A minibinder against the poly(3-hydroxyalkanoate) polymerase subunit PhaE

The starting design is a 63-residue minibinder whose two helices and connecting loop lie against a largely helical stretch of PhaE, a poly(3-hydroxyalkanoate) polymerase subunit from Clostridia. Every structure and every effect on binding described here is computed, not measured.

Target sequence: MDKIKSAYEKALERVRAMNLDQVDLSGMEFEPKGSQAAARFLREKNFDLLGELNRYPEDVRGYVRKGMEETLLQNIQLPADENTYETNRRAMEGLLALKKNKSALKQVFSELEYLFNYYTRAFEHTYANLKESFAARLEQAQEALQRQLGVKVRVDVERHPAFLEEWLRVQGELNGQYETILAEQKEKIRSIP

Starting design: MTEEERVEERIARLLVELQSVYRQIMQQNAQNNPEVAAELMEEGKELLAEIRELQRELRRLRA

Each variant is made from, and compared with, the best design so far, called the working design. Changes always refer to binder residues.

The first variant, N32L, replaces a loop asparagine that rests against target R43. It is predicted to strengthen binding greatly and becomes the working design. The leucine meets target A39 and L42, and the backbone of binder A30 gains a hydrogen bond to target N75. A nonpolar side chain probably suits this hydrophobic patch better than an amide does.

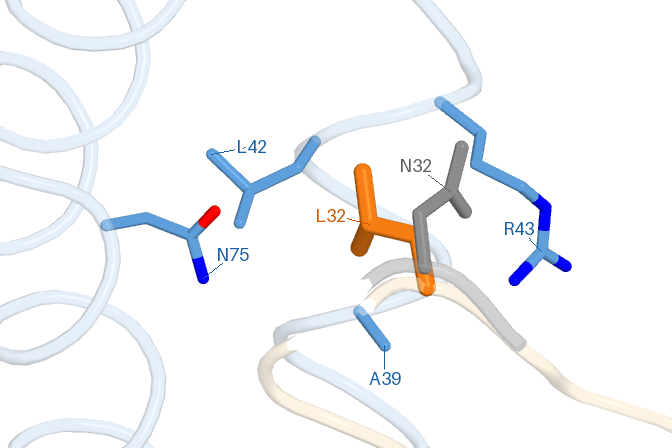
N32L with target A39, L42, R43 and N75, showing the old side chain in gray, the new one in orange and target residues in blue. In every panel, a dashed line is a polar contact in that particular model; some don't hold up in repeat predictions, and the text doesn't count them.

In the second helix, M41H alters a methionine spanning target P32, K33 and Q36. Predicted affinity decreases sharply, and methionine stays. Histidine reaches only P32, suggesting that a rigid, polar ring cannot follow this surface as the flexible chain does.

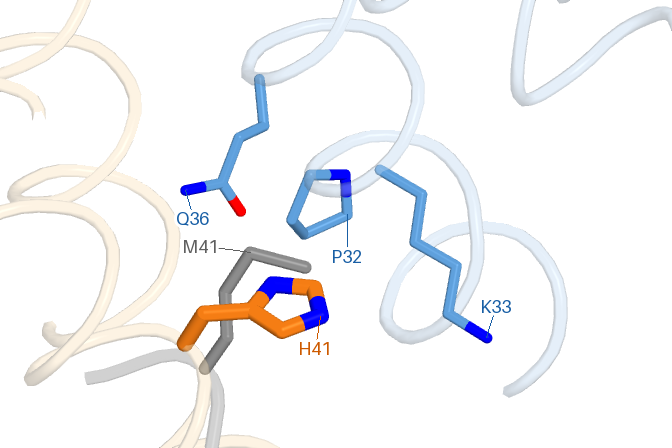
M41H beside target P32, K33 and Q36.

N29Y replaces a first-helix asparagine that hydrogen-bonds to target S35 and lies against S35, Q36 and A39. The variant ranks far lower and is set aside. Tyrosine keeps these neighbours but bonds to Q36 instead, while binder M41 loses contact with that glutamine. Either disturbance might contribute to the loss in this setting.

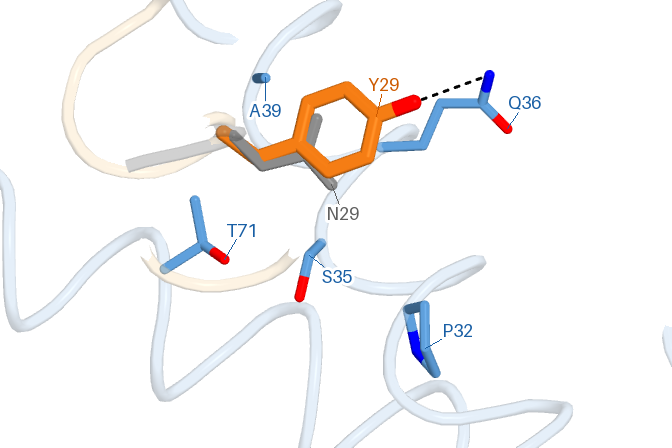
N29Y among target P32, S35, Q36, A39 and T71.

M26R changes a first-helix methionine lying against target S35 and E70. The modelled interface deteriorates markedly, so the change is dropped. Arginine only grazes target S35 and Q74, and the bond from binder A30 to target N75 disappears. It apparently gives up methionine's fit without gaining a salt bridge to E70.

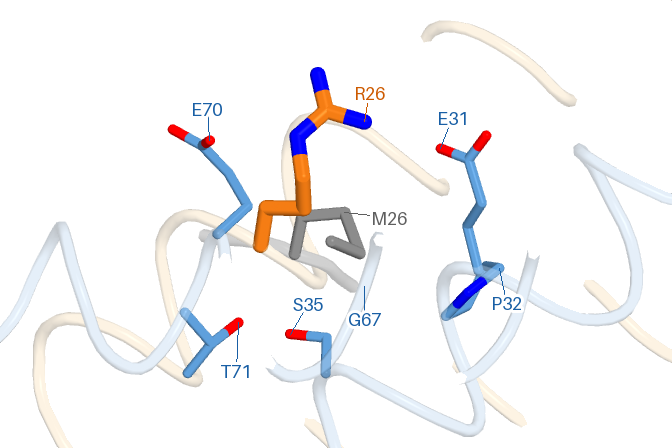
M26R with target E31, P32, S35, G67, E70 and T71.

Early in the first helix, E8F replaces a glutamate that touches target V15 and forms a salt bridge with target R16. This variant is predicted to bind better and becomes the working design, retaining N32L. Phenylalanine lies against target R16 and L20. Nearby contacts shift: binder L15 gains target V15 and binder V16 gains target A11 and L12, while binder I11 and A12 lose contacts. The benefit may owe more to this resettling than to the ring itself.

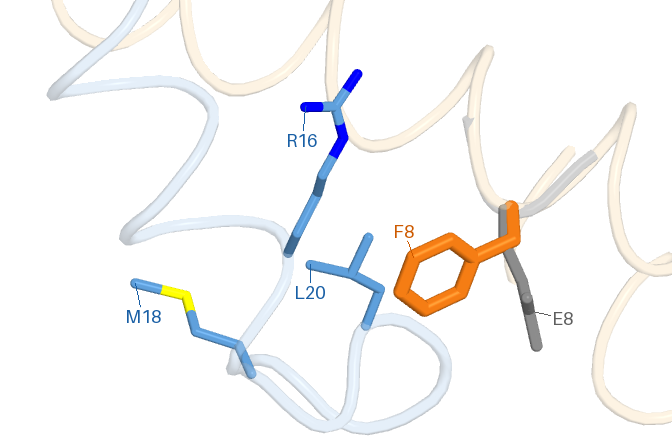
E8F near target R16, M18 and L20, with the old binder laid onto the new pose.

R13E reverses the charge of a first-helix arginine that only brushes target Y8 and L12. Predicted affinity is essentially unchanged, and arginine remains. Glutamate makes equally faint contact, so the position is probably too peripheral for its charge to matter much.

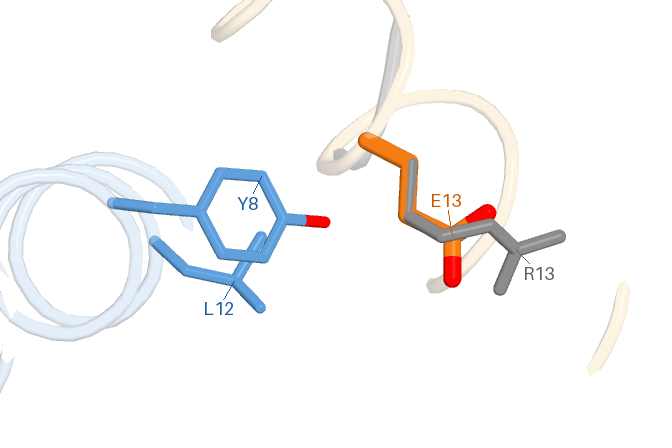
R13E beside target Y8 and L12.

Q55Y alters a second-helix glutamine that touches target D21 and hydrogen-bonds to the backbone of target L20 and V23. It is predicted to weaken binding severely and is not kept. Tyrosine contacts target L20 and L25 but makes neither bond. Binder R52 also loses target L25, binder L58 loses target D21, and binder R59 loses its bond to the D21 backbone. The amide, able both to donate and to accept hydrogen bonds, seems to secure this target loop in a way the bulky ring cannot.

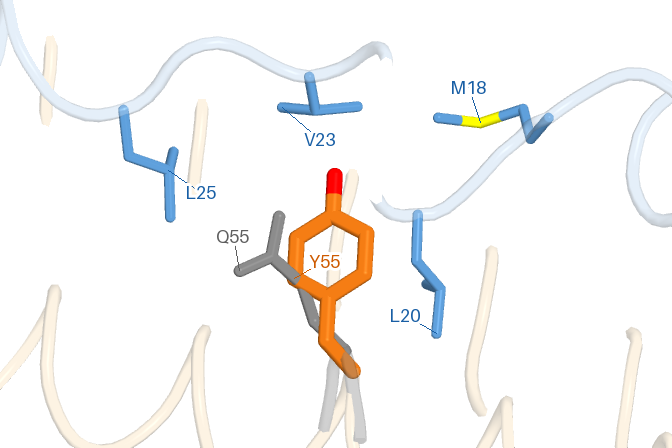
Q55Y near target M18, L20, V23 and L25, with the old binder laid onto the new pose.

M41Y returns to the methionine lying across target P32, K33 and Q36. The variant ranks lower, leaving the working design as it is. Tyrosine keeps P32 and K33 and adds a hydrogen bond to K33, but misses Q36. Both rings tried here lose that contact, which suggests that methionine's value lies in covering the whole patch.

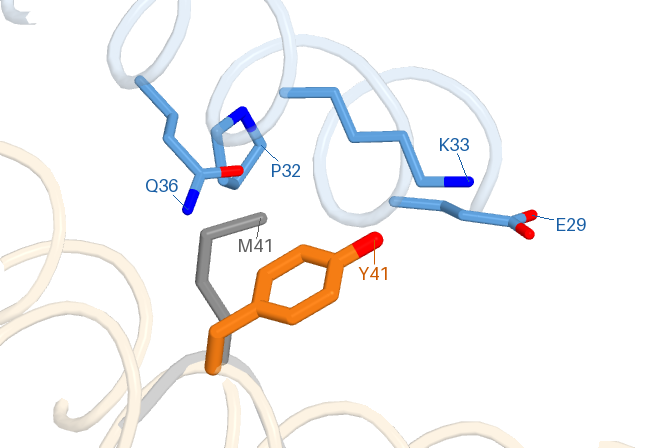
M41Y with target E29, P32, K33 and Q36.

N29Y is now tried with E8F present, again replacing the asparagine bonded to target S35. This time it ranks about level with the working design and is not adopted. Tyrosine again bonds to target Q36, which binder M41 again loses. Binder P34 parts from target R43, while binder M26 gains target E31 and P32. Those gains may compensate, but the contacts do not clearly explain why the two outcomes differ.

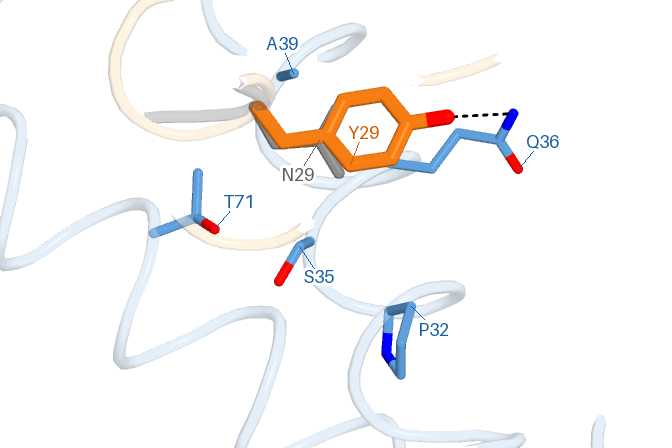
N29Y with target P32, S35, Q36, A39 and T71.

Near the binder's C-terminus, R62K exchanges an arginine that forms a salt bridge with target D21. The modelled interface is about as good as before, and arginine stays. Lysine preserves the bridge and adds a hydrogen bond to target N19, so either positive side chain appears to serve.

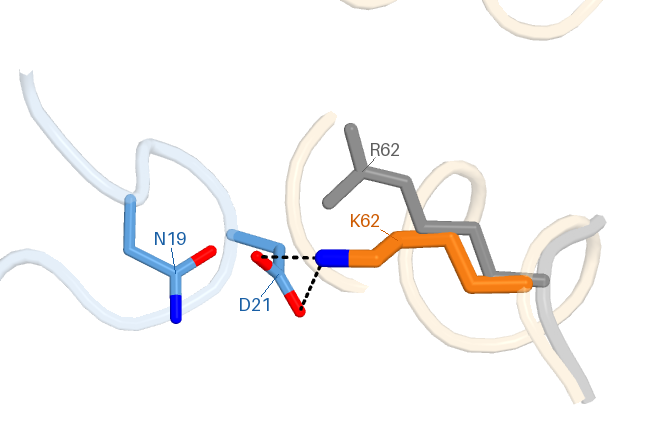
R62K beside target N19 and D21.

L18A shortens a first-helix leucine resting on target M28. Predicted binding hardly moves, and leucine is retained. Alanine scarcely reaches M28, but binder L15 now contacts it, perhaps making up the difference.

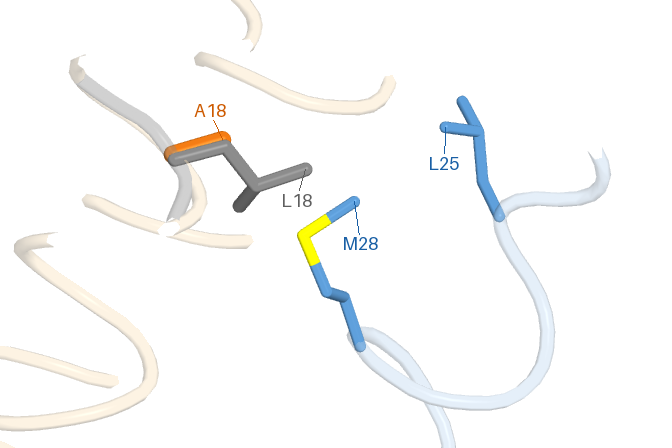
L18A near target L25 and M28.

M26R is also tried alongside E8F, replacing the methionine against target S35 and E70. The variant is predicted to bind worse and is discarded. Arginine touches E70 without a salt bridge and loses S35, while binder Y22 loses target M28. A nearby opposite charge again seems insufficient to replace methionine's fit.

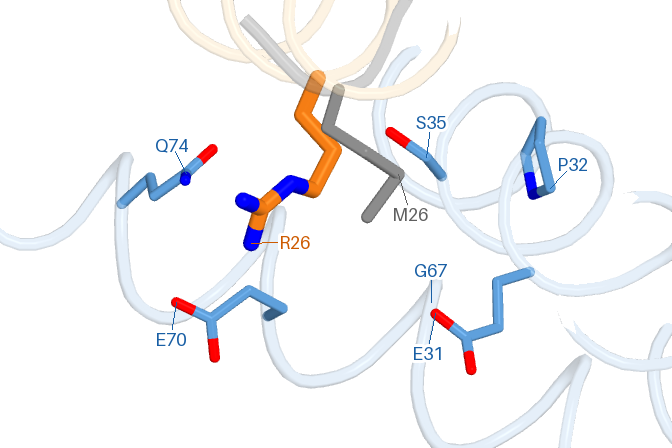
M26R with target E31, P32, S35, G67, E70 and Q74.

F8K replaces the phenylalanine introduced earlier, which lies against target R16 and L20. The variant ranks about the same, so phenylalanine is carried forward. Lysine only skims L20. The aromatic ring thus seems dispensable, and the earlier gain may reflect removal of the glutamate.

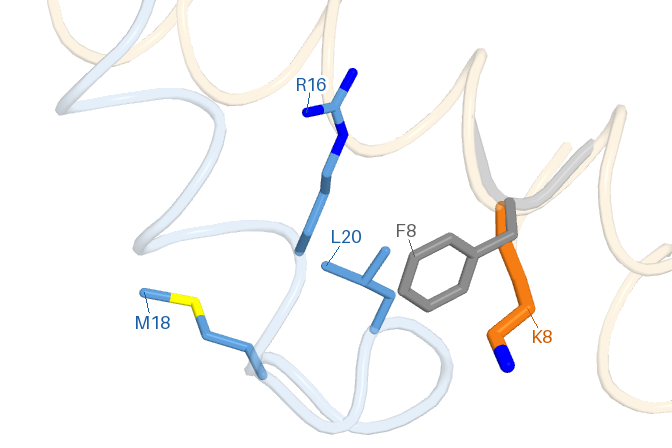
F8K near target R16, M18 and L20.

R59Y changes a second-helix arginine that touches target D21 and hydrogen-bonds to its backbone. Predicted affinity holds roughly steady, and the change is not taken up. Tyrosine finds no consistent target contact, implying that this particular bond contributes little.

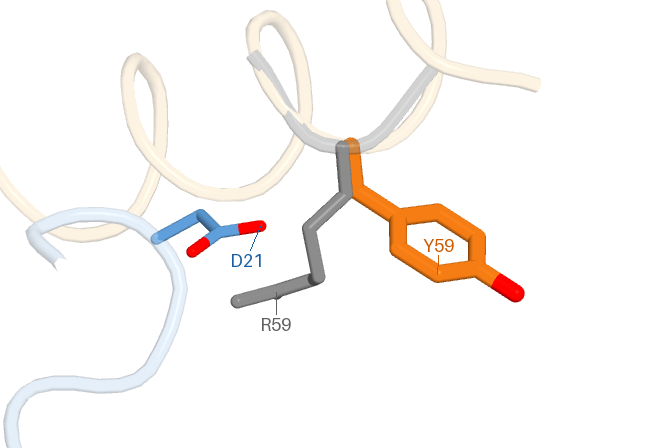
R59Y beside target D21.

M26N puts a short amide in place of the methionine touching target S35 and E70. The modelled interface deteriorates, and methionine remains. Asparagine makes only glancing contact with target S35 and Q74, and binder M41 loses target Q36. Together with the arginine variants, this points to a preference for a long, nonpolar side chain.

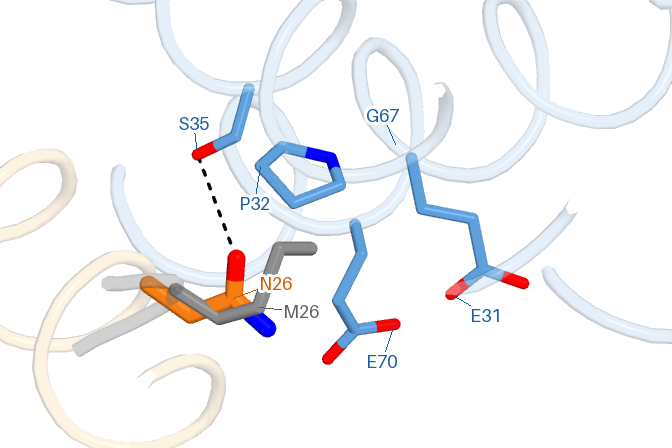
M26N with target E31, P32, S35, G67 and E70.

The best design overall carries N32L and E8F. It ranks far higher than the starting design, and its interface is predicted with confidence.

Final design: MTEEERVFERIARLLVELQSVYRQIMQQNAQLNPEVAAELMEEGKELLAEIRELQRELRRLRA

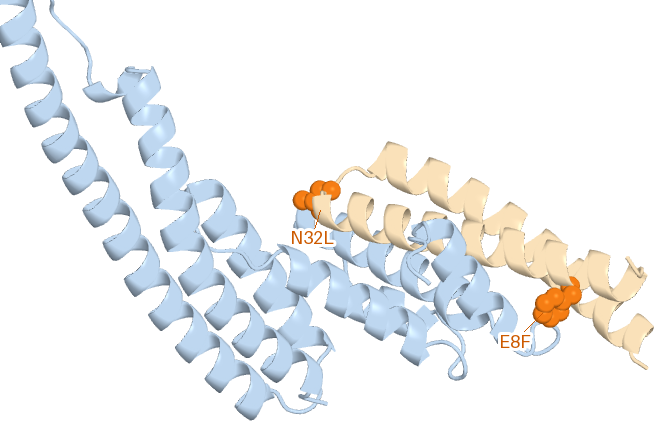
The final complex, with the target in pale blue, the binder in pale orange and the side chains changed by E8F and N32L as orange spheres.

The predictions favor a binder that holds both the target's helical surface and its loop around D21. On the helical surface, they favor leucine at binder position 32 against target A39 and L42, and flexible, nonpolar methionines at position 26, against target S35 and E70, and position 41, across target P32, K33 and Q36. At the loop, they favor glutamine at binder position 55, bonded to the target backbone. Asparagine is the safer choice at position 29, where tyrosine is very costly in one setting and neutral in another.

Binder position 8 fares better in the models with phenylalanine than with glutamate, although lysine does about as well as the ring. Positions 13, 18, 59 and 62 each tolerate the one change tried. The changes to avoid, on these predictions, are arginine or asparagine at 26, histidine or tyrosine at 41, and a ring at 55 that sacrifices the backbone hydrogen bonds.